# Minibinder interface with an OsmC family peroxiredoxin

The binder covers a long helix, an adjoining stretch of helix and an exposed strand edge on an OsmC family peroxiredoxin from Bacteroidota. The target sequence shown may be one domain of the protein. All structures and effects on binding described here come from computation, not from experiment.

Target: MGTNPEELIGAAHAGCFSMQLSFLLNEAGFTADNIDTAASVNFLDGTIVSIELNLTATIPNIGDEKFQEIAMAAKAKCPISRLLNAEIILTAALV

Starting binder, 82 residues: GSKKSKKKIIKKMQKMMPRFIKRVLKLFRDARRGRKASAKEVAAIIEEMFGDEMEQVEVTVTAEDDPDSGTRRVTVRIKFKF

Predicted complex (target, then binder):
């Protein structure tokens, strides 16, 4: 077994989402101190059926409503999200 | 401090996103040809592209198999500290 596509996809998605999120936050006037993204790739019978993005972040001066709006936008705009045909589920929390 | 550190890193991330995606797609092609590739290689790309300017990038991988249902769940966690 030389390849783990779930692992590659998870890493690419977590990285891509985090970078997209940091950019969109900055456009809206917020700068994150920390962005912690876990991508859980769910695989059934050789197919990726869903990816769960679990985001926690420390972002000074942002309210939760704006944070959720920008995080949802980052999910939608991330290039890896746009390449995937699987369901993508985002859970986002400020810490 | 903020103009020289966090905002500069974030603008570099925006500018370099197409290159990051291109390198990841190359990893996928190489993996299809039998080359070993994992989250470690994606983390190395991030470190190579941004490591001099970012305080911390941390990557962890966990896997959960359920052979009774035929499901597998792989979690890759990436922590960015600006």
């Amino acid at each position: 077994m030389g390849t783990n596509p779930e692992e590659l996809i998870g890493a690419a998605h977590a990285g891509c989402f985090s970078m997209q999120l940091s950019f969109l936050l900055n456009e809206a006037g917020f700068t994150a101190d920390n962005i912690d993204t876990a991508a859980s790739v769910n695989f059934l019978d050789g197919t990726i059926v869903s990816i769960e993005l679990n985001l926690t972040a420390t972002i000074p001066n942002i309210g939760d409503e704006k944070f959720q709006e920008i995080a949802m936008a980052a999910k939608a705009k991330c290039p890896i999200s746009r390449l995937l045909n699987a369901e993508i589920i985002l859970t986002a929390a400020l810490v | 401090g903020s103009k020289k550190s966090k905002k500069k890193i974030i603008k570099k991330m925006q500018k370099m996103m197409p290159r990051f995606i291109k390198r990841v797609l190359k990893l996928f092609r190489d993996a299809r040809r039998g080359r070993k590739a994992s989250a470690k290689e994606v983390a190395a790309i991030i470190e190579e592209m941004f490591g001099d300017e970012m305080e911390q990038v941390e990557v962890t991988v966990t896997a959960e198999d359920d052979p009774d249902s035929g499901t597998r769940r792989v979690t890759v966690r990436i922590k960015f500290k600006f």

The binder's first helix lies across the target's helical face, from L8 to N26, and its second helix approaches target E7 and A11. Its second strand pairs with the target backbone from D33 to D45. Each design is compared with the parent sequence, meaning the best one so far. Replacements always refer to the binder, and because they come in groups, an outcome belongs to the whole group.

## The first helix and the strand terminus

The first design combines I10V with Q14K and ranks better than the starting binder. In the first helix, the smaller valine still meets target S22 and N26, and lysine takes over the glutamine's contact with target F23. Both keep the same partners, so the contacts do not explain the gain. This design becomes the parent sequence.

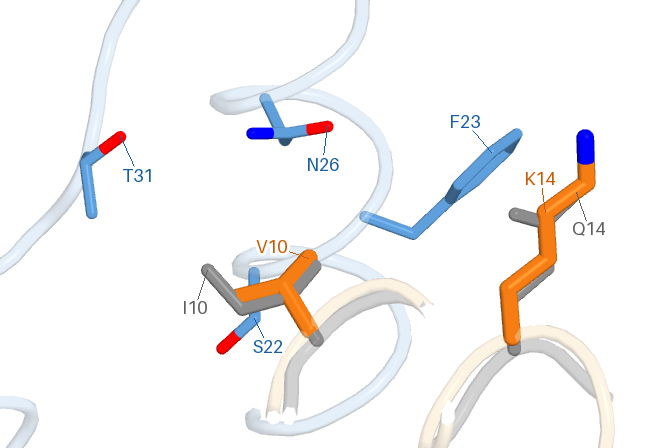
I10V and Q14K beside target S22, F23, N26 and T31, with old side chains in gray, new ones in orange and target residues in blue. Dashes in these pictures mark polar contacts in a single prediction; a bond that most other predictions lack is treated as absent in the text.

K6L with F82Y is disfavored by the calculation. Binder K6 rests against target T31 and forms a salt bridge with D33; leucine has no charge to offer and touches target G29 instead. At the binder's C terminus, tyrosine preserves the phenylalanine's contacts with target D33 and I35. The lost charge pair is the more apparent cost, and the parent sequence stays.

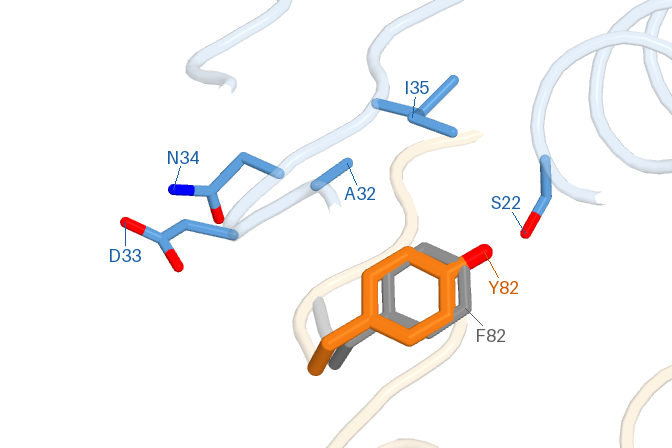
F82Y with target S22, A32, D33, N34 and I35.

Predicted affinity falls with F28S and T75H. The ring of binder F28 covers target L8 and I9, whereas the small, polar serine reaches only L8. On the strand, histidine keeps the threonine's hydrogen bond to target S40 but fits less closely against it. Binder A39 also loses its hold on target E7. Reduced cover of the hydrophobic patch plausibly contributes, and neither replacement is kept.

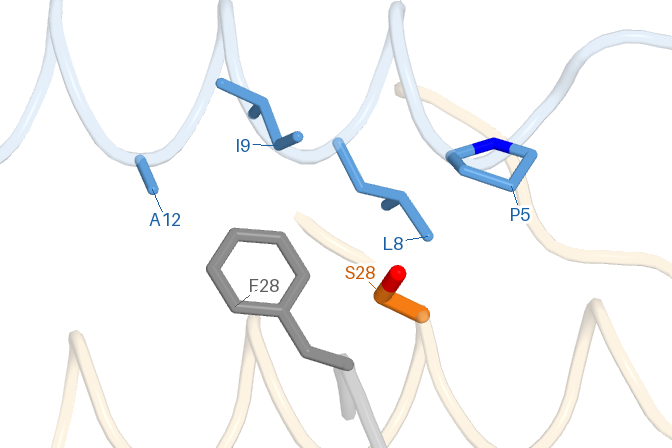
F28S with target P5, L8, I9 and A12.

## Around target E7 and the helical face

The design carrying S38W and F80Y ranks far worse than the parent sequence. Binder S38, in a loop, only skims target E7 and L8, while tryptophan spreads over T3, E7, L8 and A11. Tyrosine at binder position 80 retains the contact with target S18 and adds side-chain contact with I35. Meanwhile, binder M17, F20 and L27 lose target Q20, C16 and L8, respectively. The added bulk may unsettle the first helix, a reminder that more local contact need not mean a better interface.

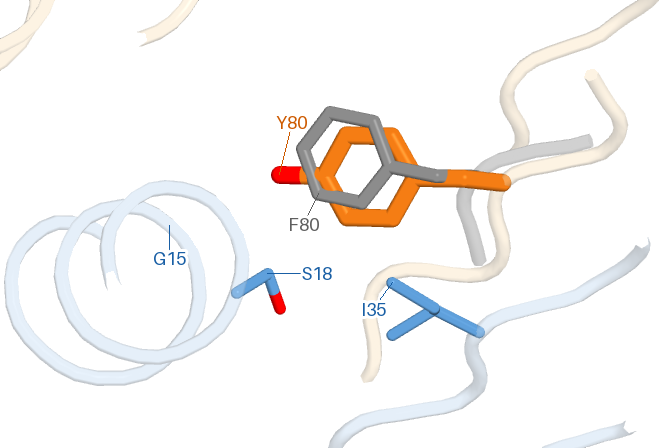
F80Y with target G15, S18 and I35.

Together, F28L and A39R are expected to reduce affinity. Leucine still covers target L8 and I9 and also reaches P5. Binder A39, however, sits against target E7 and hydrogen-bonds to it through the backbone, and arginine gives up both interactions. Despite its opposite charge, it forms no salt bridge with E7, which suggests that close backbone approach matters more here. The parent sequence is retained.

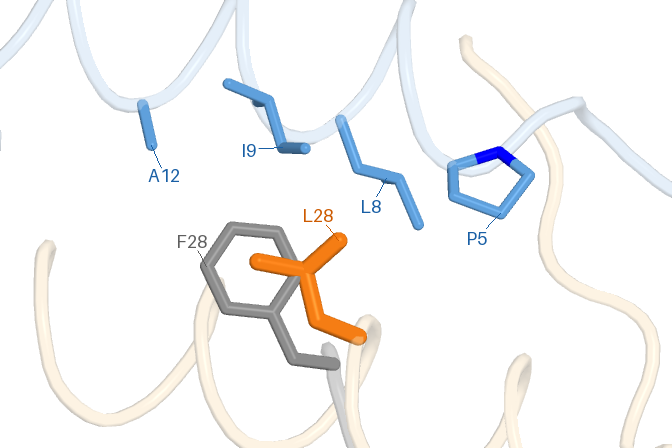
F28L with target P5, L8, I9 and A12.

I21M paired with A31E also ranks worse. In the parent sequence, binder I21 touches target C16, P79 and I80; the unbranched methionine keeps only P79 and I80. Glutamate at binder position 31 trades the alanine's contact with target T3 for one with N4. Either change could be responsible, and both are dropped.

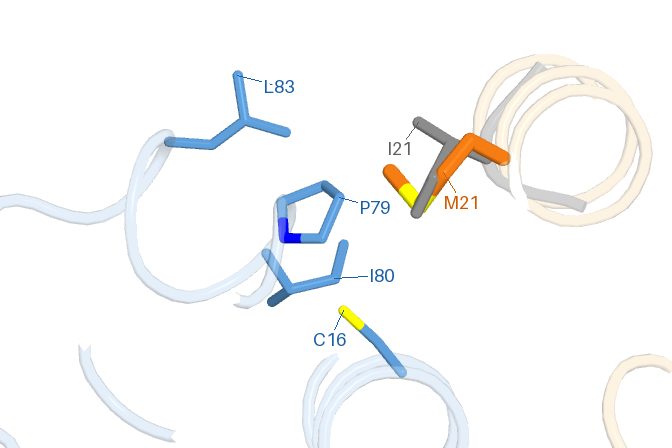
I21M with target C16, P79, I80 and L83.

The calculation disfavors F50L with V76L. Binder F50 extends from the second helix to target M19, a contact the shorter leucine cannot sustain. On the strand, leucine at position 76 has the same partners as valine: target E7, G10 and A11, plus a backbone bond to target A39. Losing the favorable pairing of an aromatic ring with methionine is the clearest liability. The parent sequence stands.

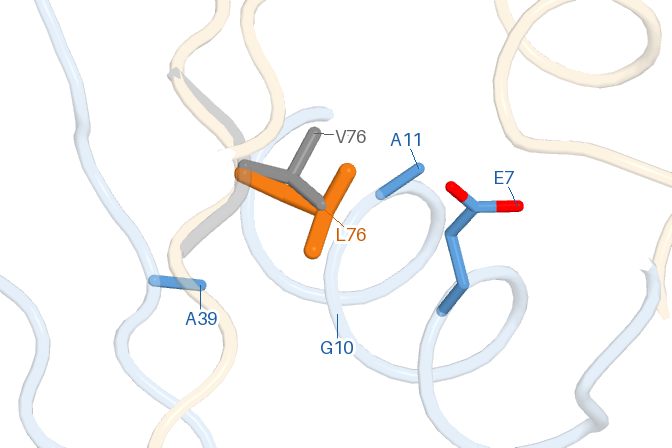
V76L with target E7, G10, A11 and A39.

## The inner face of the paired strand

L25Q, A39G and F80L are predicted to be damaging as a group. Binder L25 only grazes target L83, and glutamine makes no lasting contact. Glycine at binder position 39 preserves the backbone bond to target E7 but loses the alanine's snug contact. Likewise, leucine at position 80 stays paired with the backbone of target I35 but no longer reaches S18. Backbone bonds alone appear insufficient, and the group is discarded.

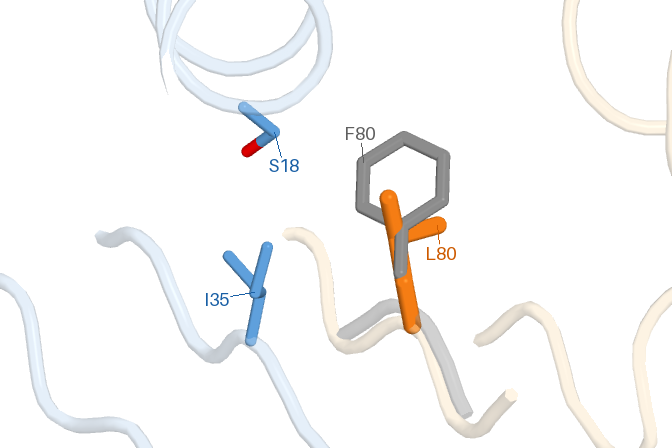
F80L with target S18 and I35.

A design with L25P, F50L and I78M ranks below the parent sequence. Proline removes the faint contact with target L83 and, lacking a backbone NH, may distort the first helix. F50L again gives up target M19. Methionine at binder position 78 matches the isoleucine's contacts with target A11, A14 and T37, so the other replacements are the likelier causes.

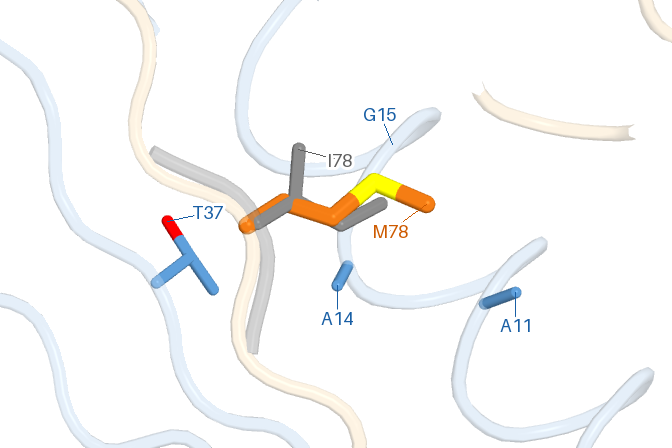
I78M with target A11, A14, G15 and T37.

Predicted affinity drops sharply with V10I, A39R and F82V. The restored isoleucine adds target F23 to its contacts with S22 and N26, while arginine once more loses the close approach to target E7. Valine at position 82 keeps the backbone bond to target D33 but lacks the ring that lies against D33 and I35. Weakening separate parts of the interface at once may account for the size of the drop. None is retained.

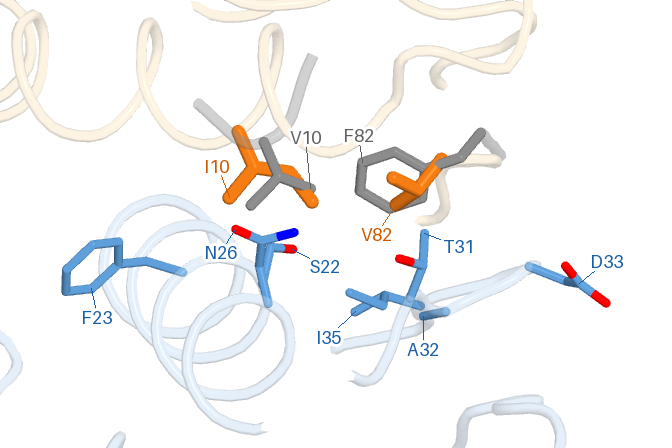
F82V and V10I with target S22, F23, N26, T31, A32, D33 and I35.

## Charges and side-chain fit along the strand

The combination of K3L, G70R and R77E is favored by the calculation. Leucine settles against target T31, which the lysine only brushes. Binder G70 makes little contact in the parent sequence, whereas arginine forms both a backbone hydrogen bond and a salt bridge with target D45. R77E keeps the contact with target A38 but replaces a salt bridge to D36 with a nearby like charge. The gains at positions 3 and 70 probably outweigh that repulsion. All three replacements enter the parent sequence.

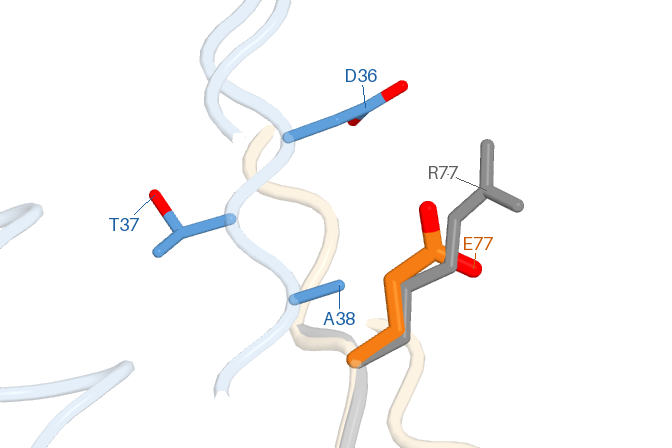
R77E with target D36, T37 and A38.

G34Y, V42W and I78H are expected to reduce affinity greatly. Tyrosine finds no stable partner where the loop glycine lightly touches target T3. Binder V42 and I78 both meet target A11, and both replacements leave it: tryptophan lies against L8, and histidine against A14 and G15. Binder A39 also separates from target E7. The space over A11 seems better suited to aliphatic side chains than to these rings, and the design is set aside.

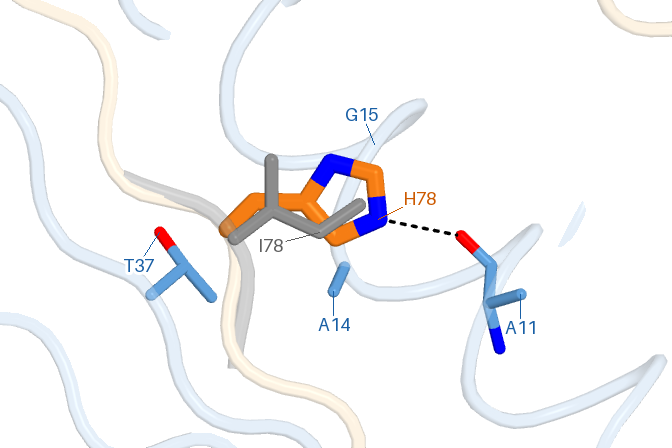
I78H with target A11, A14, G15 and T37.

With F20W, E77Q and F80H, the design ranks far worse. Tryptophan keeps the phenylalanine's contacts with target G15, C16 and M19 and adds A12, but neighboring binder I21 loses target C16 and I80. Glutamine relieves the repulsion at target D36 and hydrogen-bonds to it, while histidine at position 80 loses target S18. Disturbed packing on the helical face may overwhelm any benefit from the glutamine, so the parent sequence keeps E77.

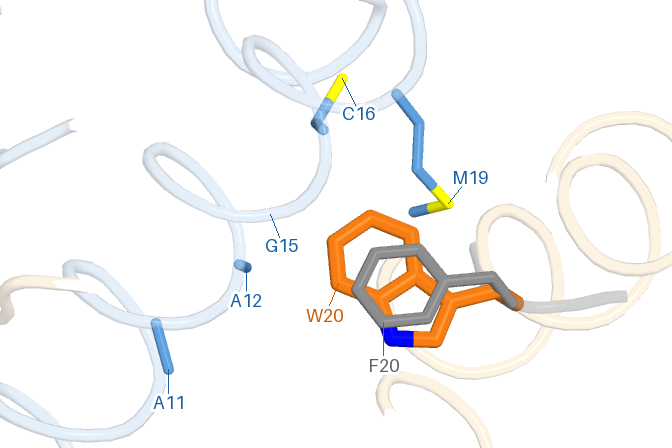
F20W with target A11, A12, G15, C16 and M19.

K36R with V42T is predicted to be damaging. Binder K36 touches target G2, and arginine does not hold that contact. Threonine resembles valine in shape and still meets target A11, but it puts a hydroxyl beside a nonpolar surface. Either effect could matter, and the parent sequence is unchanged.

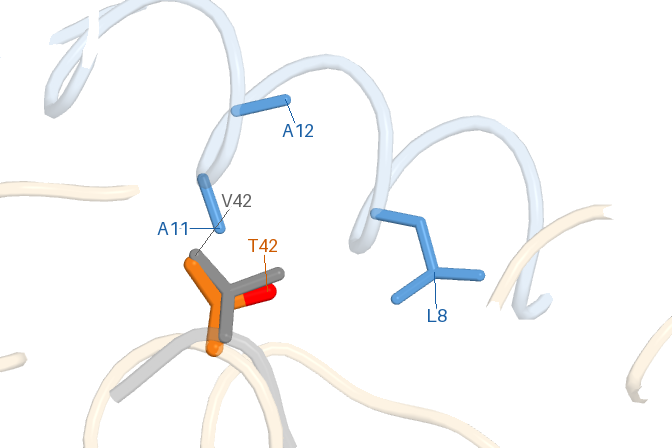
V42T with target L8, A11 and A12.

Predicted affinity rises with I46L and K81R. Binder I46 is only marginally in touch with target G15 and M19, and leucine makes no persistent contact. The lysine at position 81 merely skirts target D33 and N34, but arginine lies along N34, hydrogen-bonds to it and forms a salt bridge with D36. It thus supplies the positive partner that D36 lost with R77E, a plausible source of the gain. Both replacements are carried forward.

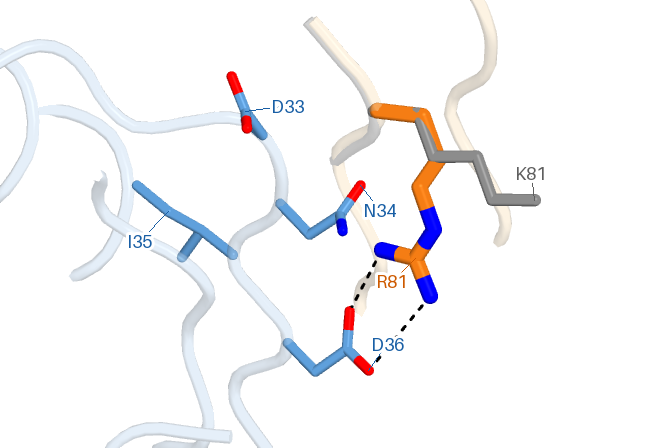
K81R with target D33, N34, I35 and D36.

## The rim of the interface

K7Q with I21M is predicted to be tolerated, ranking about level with the parent sequence. Lysine and glutamine at position 7 both remain at the fringe of target N26 and T31. Methionine again keeps target P79 and I80 while losing C16. That loss therefore need not be costly, which points tentatively to A31E in the earlier pairing. The parent sequence remains as it is.

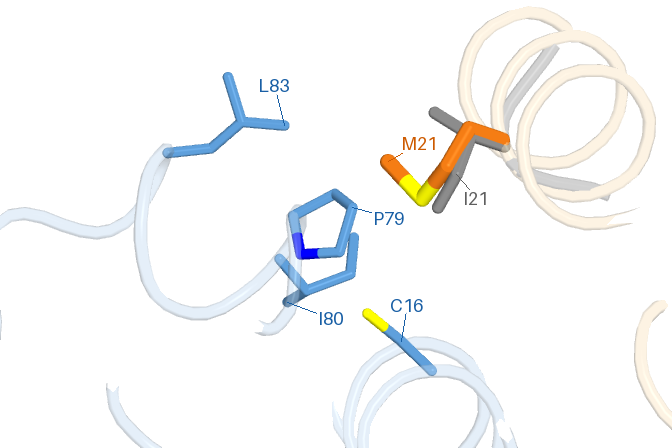
I21M with target C16, P79, I80 and L83.

The calculation strongly disfavors L27T, F80Y and F82L. Threonine still touches target L8, though with less hydrophobic surface than leucine. Tyrosine again contacts target S18 and I35, while leucine at position 82 keeps A32 and the backbone bond but loses the ring's contacts with D33 and I35. Binder M17 and F20 both withdraw from target C16. Both designs containing F80Y fare far worse, although neither isolates it, and these replacements are dropped.

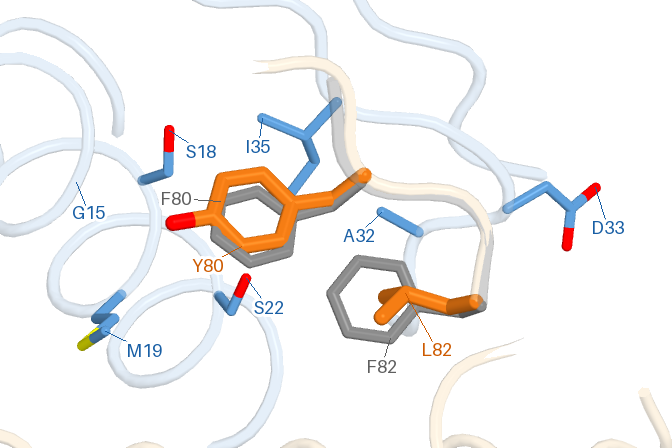
F80Y and F82L with target G15, S18, M19, S22, A32, D33 and I35.

L3Y with R35K ranks worse. Tyrosine only glances off target T31, where leucine sits closely, and lysine at binder position 35 is as peripheral to target T3 as arginine. Binder I21 also loses target I80. A poorer fit at T31 is a reasonable explanation, and the parent sequence is kept.

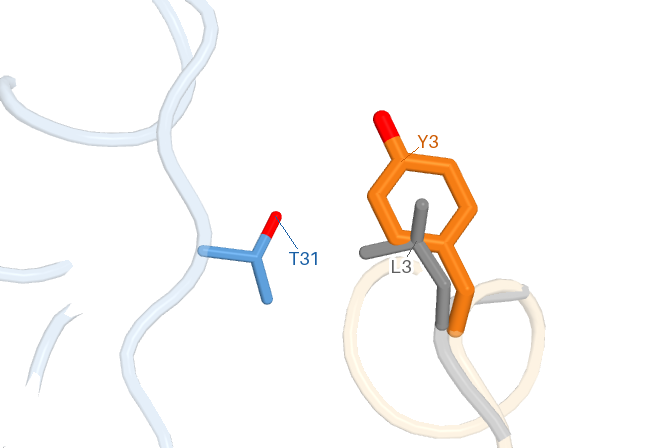
L3Y with target T31.

## The whole interface

The best design overall is the one that introduces I46L and K81R. It ranks far better than the starting binder, has a confidently predicted interface, and also carries K3L, I10V, Q14K, G70R and R77E. In this model, binder K14 forms a salt bridge with target E27.

Final binder: GSLKSKKKIVKKMKKMMPRFIKRVLKLFRDARRGRKASAKEVAAILEEMFGDEMEQVEVTVTAEDDPDSRTRRVTVEIKFRF

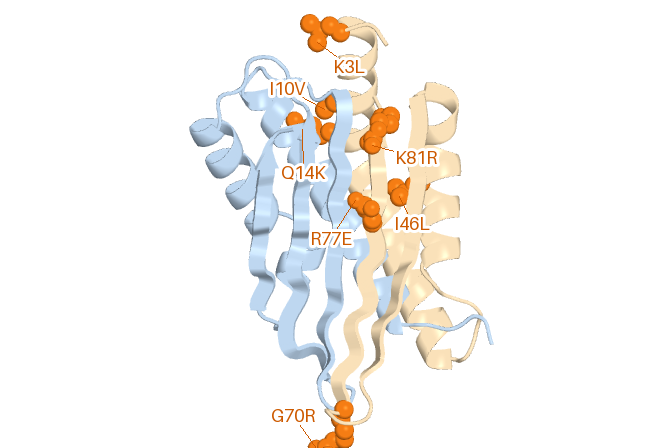
The final complex, with the target in pale blue, the binder in pale orange and side chains that differ from the start as orange spheres.

The predictions favor a binder that pairs with the target strand from D33 to D45 while covering the adjacent helix with hydrophobic side chains. Binder F20 and F50 meet target M19, and L27 and F28 cover target L8. Aliphatic V42, V76 and I78 surround target A11, and the small binder A39 lets the backbone approach E7. Phenylalanines at positions 80 and 82 suit the surface around target S18 and I35.

At the edges, the calculation favors designs with leucine at position 3 against target T31 and with positive side chains that reach target carboxylates: K6 to D33, R70 to D45 and R81 to D36. It disfavors designs that put arginine at position 39, rings or polar groups over target A11, extra bulk at positions 20 or 38, or substitutes for the phenylalanines at 28, 50, 80 and 82. These preferences are inferred from grouped replacements, and actual binding remains untested.